The target is an outer membrane efflux protein from Thalassobium sp. R2A62: MKVEAESSRAVASAIAARAGYLPGVSLTGAVGSGGSRANIGVSADNGYGWGKGASLKAIEAEEAAAAARVGQSREDANRVLRSLEAQLASLNTQQGERESIAAQAKANFELFDEQYRAGQRTVMDVISVYETHLDTQADAAVVKYQKARVRLAIANERGTLVEGERI

The starting design is an 85-residue minibinder: QLSPRELEKLRRKADKPIAILEKLRSNEKKEIRDILRKFRRADDGDDDGPPPPPPPLEILKALARLIDDDPFHDLVHAIKVAEEA

Backbone model:
């Protein structure tokens, strides 16, 4: 059942706790799919001493269960967020490595191009190091966009976490 | 606080450059293979005139420049704005 149902139950439990001490009126505001939980006992028998004690215990148990479910949902969302943040940290490290490799491949291509123009290298040598330069540059660029995707996922997850807490 | 439409728009802005870079890489590797095939064919001649001239390195340099600059700055700016909202 939905977060909406849990939030409604928590609010209804708090209202019921306060109403349960009023003589002649006791209303539990939880609304369920199986009909209104607002056919909720309005209790006029607060004259029973043991009835009040049992009602308070039930309300306290309901409040504890609602709090536990909210806590678990928050922990699950935080686990996802931590996983995304670890992924971003890994991509940051990967980006540095690929940019360093791309810079080395670029320098090697420029050296081979210069040596080719001086008659010291074949065109096949230059094409080979150009292909390496192309591959390493493309790899570094792809990591930049992969980081952007992960940052977007983090921003979305943080917005979803805040939304979940309000409900 | 991004709407679902704004989130999808930013996702496409991140995915599209990756696809373009992969297509560009594939096209460049086809060009390289065609150049290498021309040199090998010329080398096999028995009566052998001079080998063909080397391919113009200006094409190789132009291809490298296409990879160096990307639309990344606009995307990162948009994401930073989204993160602050």
């Amino acid at each position: 059942m939905k977060v909406e149902a849990e939030s409604s139950r928590a609010v209804a439990s708090a209202i019921a706790a306060r109403a349960g001490y009023l003589p002649g009126v006791s209303l539990t505001g939880a609304v369920g799919s199986g009909g209104s939980r607002a056919n909720i006992g309005v209790s006029a028998d607060n004259g029973y001493g043991w009835g009040k004690g049992a009602s308070l215990k039930a309300i306290e148990a309901e409040e504890a269960a609602a709090a536990a479910r909210v806590g678990q949902s928050r922990e699950d969302a935080n686990r996802v967020l931590r996983s995304l943040e670890a992924q971003l940290a890994s991509l940051n490290t990967q980006q540095g490595e690929r940019e360093s490799i791309a810079a080395q491949a670029k320098a090697n291509f420029e050296l081979f191009d210069e040596q080719y123009r001086a008659g010291q290298r074949t065109v096949m040598d230059v094409i080979s190091v150009y292909e390496t330069h192309l591959d390493t540059q493309a790899d570094a660029a792809v990591v930049k966009y992969q980081k952007a995707r992960v940052r977007l996922a983090i921003a979305n997850e943080r917005g979803t976490l805040v939304e979940g807490e309000r409900i | 606080q991004l709407s679902p439409r704004e989130l999808e728009k930013l996702r496409r802005k991140a995915d599209k450059p990756i696809a373009i870079l992969e297509k560009l890489r594939s096209n460049e590797k086809k060009e390289i293979r065609d150049i290498l095939r021309k040199f090998r064919r010329a080398d096999d001649g028995d009566d052998d005139g001079p080998p063909p001239p080397p391919p113009p390195l200006e094409i190789l340099k132009a291809l490298a420049r296409l990879i160096d600059d990307d639309p990344f700055h606009d995307l990162v700016h948009a994401i930073k704005v989204a993160e602050e909202a």

The site is a long helical surface. At the outset, the binder's first helix runs from target L152 and N156, past Y145, to V123, M124 and I127, forming salt bridges with target R149, D139, D135 and E131 along the way. The binder's loops and two other helices add further contacts. Every structure and outcome here is a computational prediction, and none comes from an assay.

## Trial 1: Along helix 1

What does L7->Q/I18->V/R25->Q do to the starting design?

Result: It is predicted to diminish binding, so the starting design stays. Binder L7 rests against target N156, I18 against Y145, and R25 pairs with D139. The variant cannot be placed reliably. Lost charge or reduced hydrophobic bulk could be responsible, but the substitutions cannot be separated.

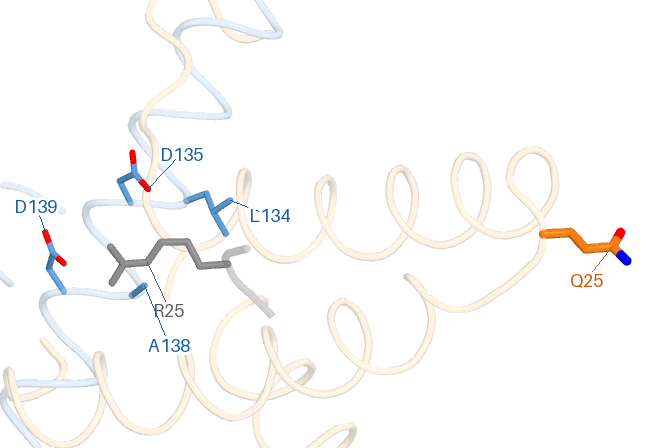
R25->Q overlaid on the earlier pose near target D135 and D139, with the old side chain gray, the new one orange and target residues blue. Throughout, dashed lines are the polar contacts of just the one model drawn; the text counts only contacts that most of the models share.

## Trial 2: Three hydrophobic positions

How does F39->W/L63->K/F72->L fare?

Result: Predicted binding is about unchanged, and the starting design is retained. Binder W39 keeps target V123 but loses M124, while L72 keeps Y145 but loses K144. Position 63 has no stable contact either way. Elsewhere, binder K29 loses its salt bridge to target E131, and binder E58 gains one to R117 while nearing the like-charged D113. These changes may cancel out.

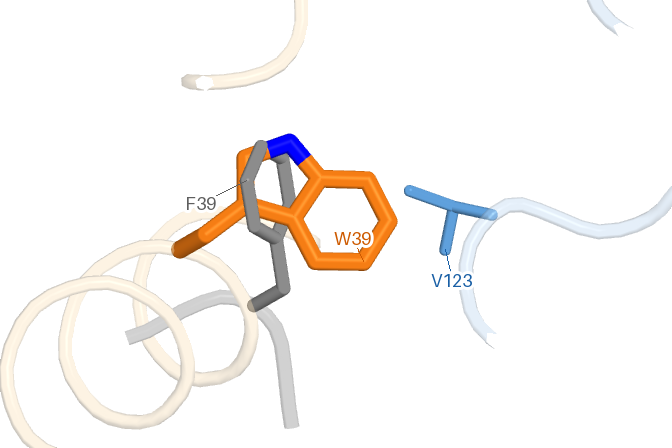
F39->W beside target V123, with the old binder overlaid on the new pose.

## Trial 3: Position 21

What happens with L21->F?

Result: By the model, the variant is less likely to bind, and it is dropped. Binder L21 fits against target A141, V142 and Y145. Phenylalanine yields no dependable arrangement, perhaps because its rigid ring is too large for that space.

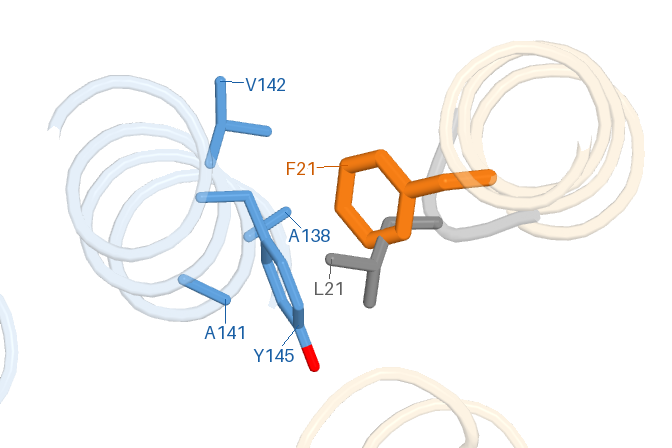
L21->F overlaid on the earlier pose among target A138, A141, V142 and Y145.

## Trial 4: Position 14

And what about A14->L?

Result: This too is predicted to diminish binding, so alanine stays. Binder A14 lies against target R149, which also pairs with binder D15. The variant's placement is uncertain, but leucine plausibly crowds this close approach.

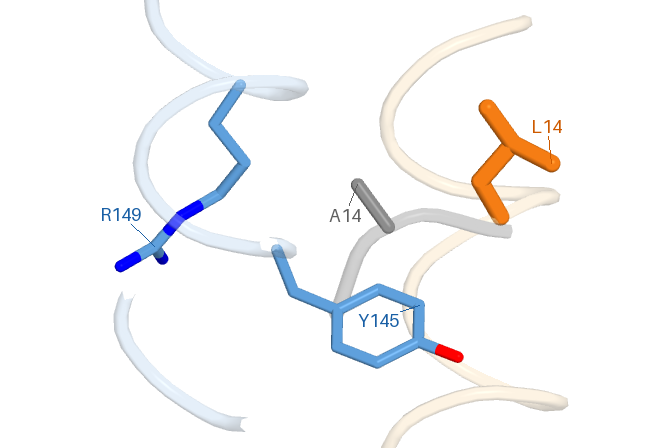
A14->L overlaid on the earlier pose beside target Y145 and R149.

## Trial 5: Position 75

What does L75->P do in helix 3?

Result: It is predicted to boost binding, giving the best design so far. Binder L75 lies on target Y145 and A148, whereas P75 only grazes K106 and Q137 in a shifted pose. Binder L63, L66 and I67 gain contacts with target I127, Y130 and F109, respectively, while others go, including binder F72 with target Y145. Proline tends to disrupt helices, so the benefit may come from rearranging the binder.

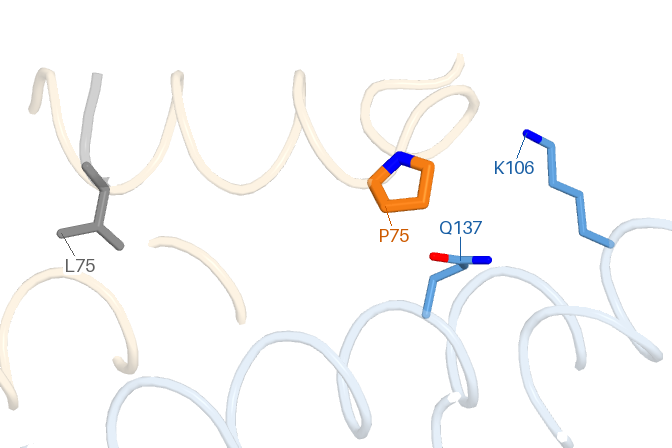
L75->P near target K106 and Q137, with the old binder overlaid on the new pose.

## Trial 6: Position 63

How does this design respond to L63->F?

Result: It becomes far less likely to bind, by the model, so leucine is kept. Binder L63 now sits against target Y116, V123 and I127. No reliable pose emerges with phenylalanine, whose ring may not fit that arrangement.

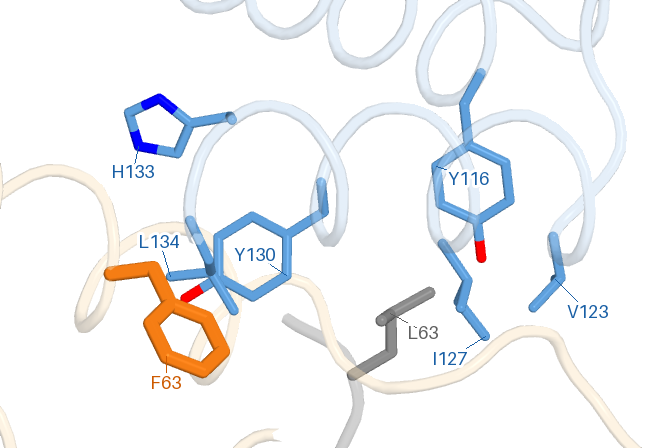
L63->F overlaid on the earlier pose near target Y116, V123, I127 and Y130.

## Trial 7: Position 60

What follows from L60->G in the binder's loop?

Result: The model rates this variant more likely to bind, and it becomes the best design so far. Binder L60 only brushes target Y116 and V123, and glycine has no lasting contact. The pose shifts again: binder E8 gains a hydrogen bond to target N156 and F39 regains V123, although I18 loses V142. Glycine's flexibility may let the neighboring segments settle differently.

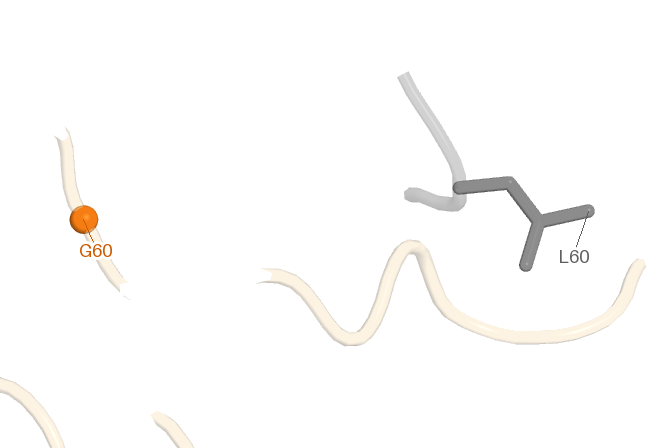
L60->G, with the old binder overlaid on the new pose and no target residue near enough to draw.

## Trial 8: Helices 1 and 2

What is the effect of R11->Q/A14->S/L66->M?

Result: The set is predicted to boost binding, and all three substitutions carry forward. Binder Q11 keeps arginine's contacts with target A153 and N156, adding L152 and a hydrogen bond to N156, while binder E8 loses a hydrogen bond there. Binder S14 stays against target R149, and M66 preserves the packing and backbone hydrogen bond with Y145. Glutamine's amide is a natural partner for asparagine, but its contribution is not isolated.

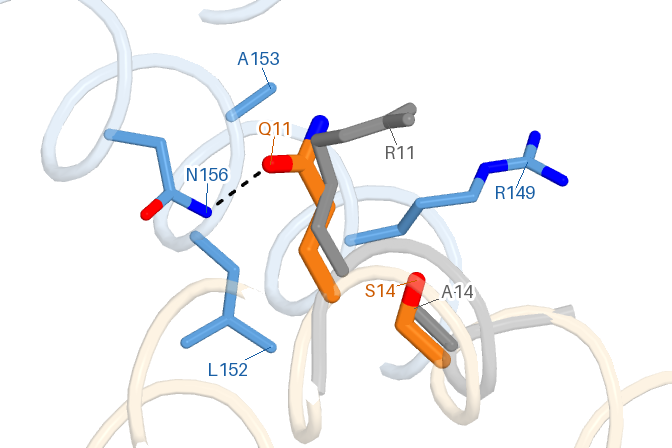
R11->Q/A14->S beside target R149, L152, A153 and N156.

## Trial 9: Positions 25, 35 and 72

Where does R25->Y/I35->V/F72->L lead?

Result: Predicted binding diminishes sharply, and the set is discarded. Binder R25 bridges target D135 and D139, I35 skims I127, and F72 lies against K147 and R151. The variant has no trustworthy pose. Tyrosine cannot replace arginine's charge, a plausible cause, though losing the ring at 72 may also matter.

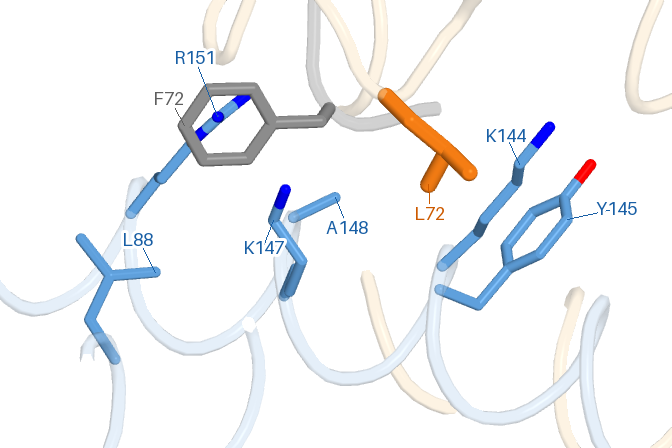
F72->L among target K144, Y145, K147 and R151.

## Trial 10: Position 28

What does E28->V change?

Result: The binder is much less likely to bind, by the model, so glutamate remains. Both side chains touch target L134, leaving the drop unexplained locally. Farther away, binder L57 loses target F109, V126 and I127, suggesting an indirect effect on the loop.

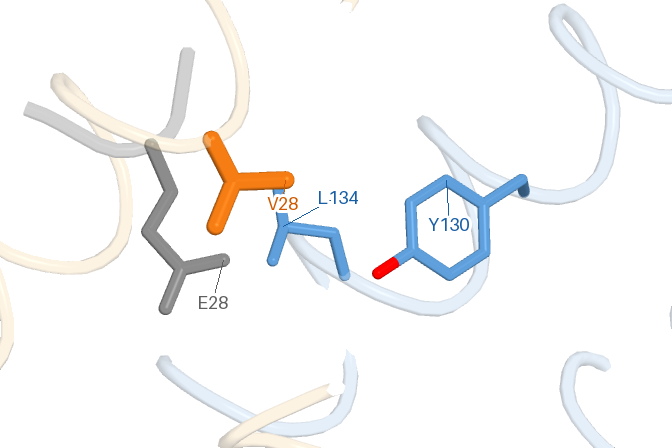
E28->V beside target Y130 and L134.

## Trial 11: Positions 11, 32 and 59

How does Q11->M/I32->A/I59->L compare?

Result: It is predicted to diminish binding greatly and is not kept. Binder Q11 hydrogen-bonds to target N156, I32 meets Y130 and E131, and I59 nestles among Y130, H133, L134 and Q137. The variant's position is unresolved. Methionine lacks the amide, alanine removes bulk and leucine moves a branch, and any of these could contribute.

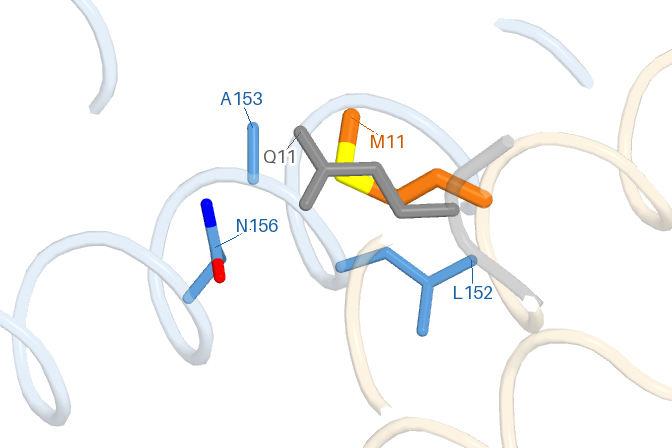
Q11->M beside target L152, A153 and N156.

## Trial 12: Position 67

What comes of I67->K in helix 2?

Result: Binding is far less likely, by the model, and isoleucine stays. Binder I67 touches target Q137 and A141, with a backbone hydrogen bond to K144. Lysine holds no stable contact, the pose moves, and binder L57 loses target F109 and V126. A positive charge near target K144 may be unwelcome.

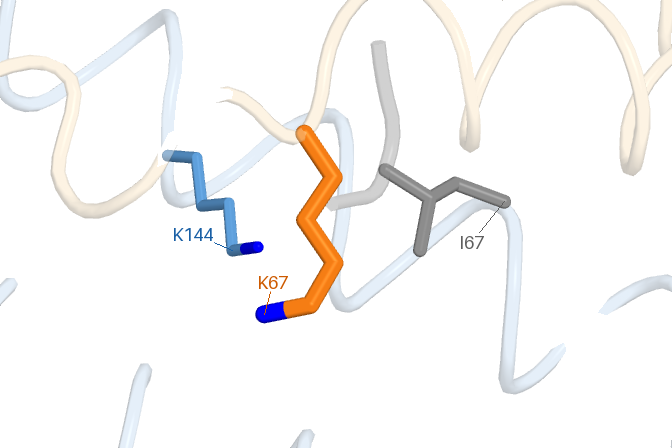
I67->K near target K144, with the old binder overlaid on the new pose.

## Trial 13: Three charged positions

How does the model judge D15->E/K29->R/D74->S?

Result: The variant is judged much less likely to bind and is set aside. Binder D15 pairs with target R149 and K29 with E131 and D135, while binder D74 has no regular partner. No convincing pose is found. Both bridging positions keep their charge, so side-chain geometry may matter, or D74 may support the binder's own shape.

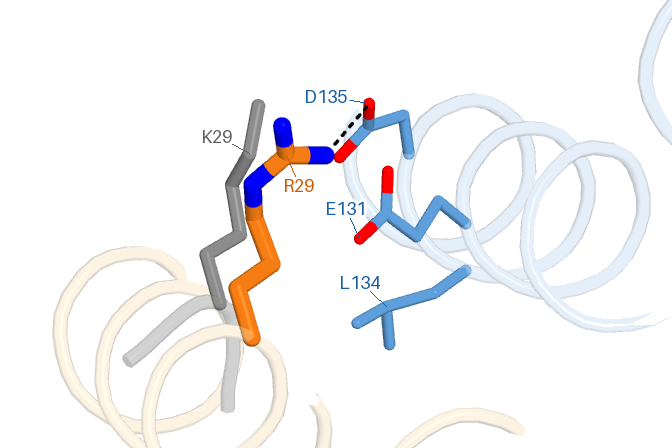
K29->R beside target E131, L134 and D135.

## Trial 14: Positions 7, 28 and 57

What happens under L7->V/E28->D/L57->A?

Result: Modelled binding diminishes steeply, leaving the best design so far unchanged. Binder L7 contacts target A155 and N156, E28 touches L134, and L57 lies among F109, V126, I127 and Y130. All three side chains shorten, and the variant cannot be positioned with confidence. Alanine probably underfills the patch around L57, though it is not tested alone.

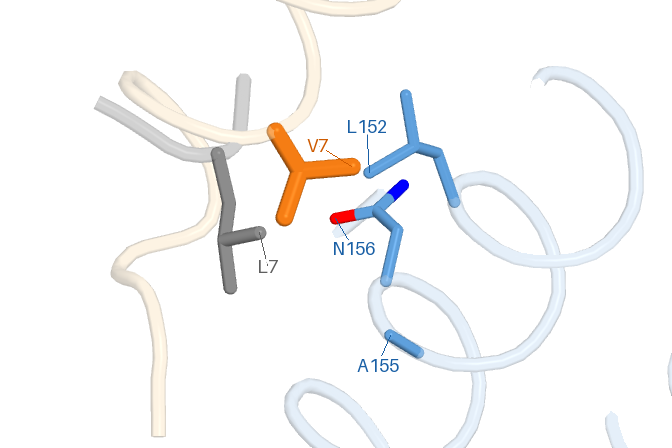
L7->V beside target L152, A155 and N156.

## Trial 15: Position 17

What does P17->I do in helix 1?

Result: It is predicted to diminish binding substantially, so proline stays. Either residue contacts target Y145, but binder L21 loses target A138, and L57 loses F109 and V126. Added packing by binder L7 and D15 apparently does not compensate. Proline may give the helix a bend that suits this surface.

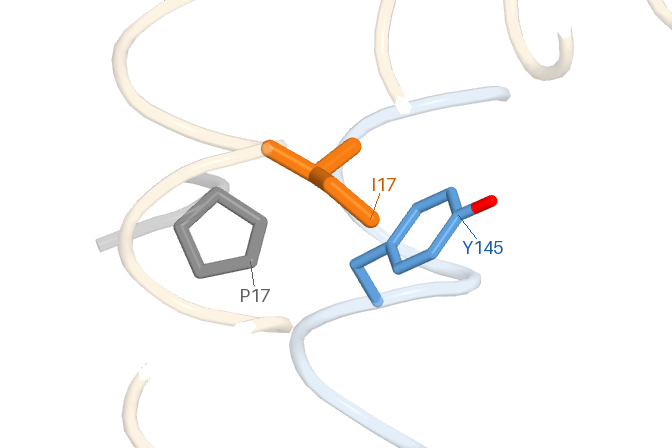
P17->I beside target Y145.

## Trial 16: Position 10

How does L10->I turn out?

Result: The model finds it far less likely to bind, and leucine is retained. Both isomers touch target L152, so the local contacts offer no explanation. Binder L57 loses target V126 and I127, and I59 loses L134, hinting that altered branching disturbs packing at a distance.

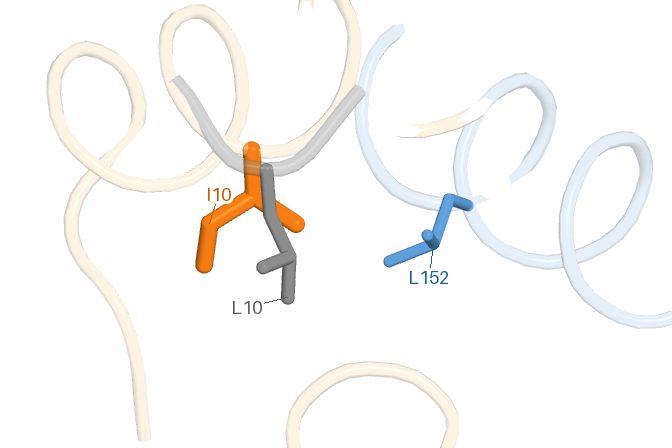
L10->I beside target L152.

## What this target wants

The best design overall comes from trial 8, carries R11->Q/A14->S/L60->G/L66->M/L75->P, and is far more likely to bind than the start, by the model: QLSPRELEKLQRKSDKPIAILEKLRSNEKKEIRDILRKFRRADDGDDDGPPPPPPPLEIGKALARMIDDDPFHDPVHAIKVAEEA

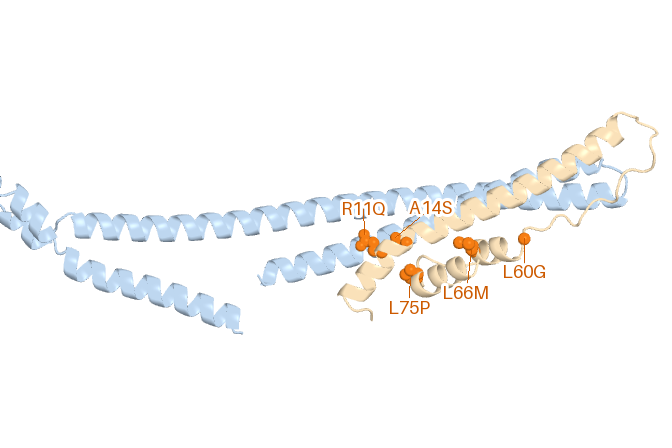
The whole final complex, with the target pale blue, the binder pale orange and side chains that differ from the start as orange spheres.

The predictions favor a long helix that matches the target's changing chemistry. Binder Q11 offers an amide to target N156, a small residue at 14 and aspartate at 15 meet R149, and P17, I18 and L21 gather around Y145. Positive binder R25 and K29 face the target's acidic E131, D135 and D139, while hydrophobic L36 and F39 cover the area around target M124.

Beyond that helix, the predictions favor aliphatic side chains at binder 57, 59 and 67, along with glycine at 60 and proline at 75, which probably act through backbone shape. They disfavor phenylalanine at 21 or 63, leucine at 14, lysine at 67, isoleucine at 10 or 17, and valine at 28. The last three keep their local contacts yet loosen binder L57 from the hydrophobic patch around target V126, so even a modest substitution needs judging across the whole interface.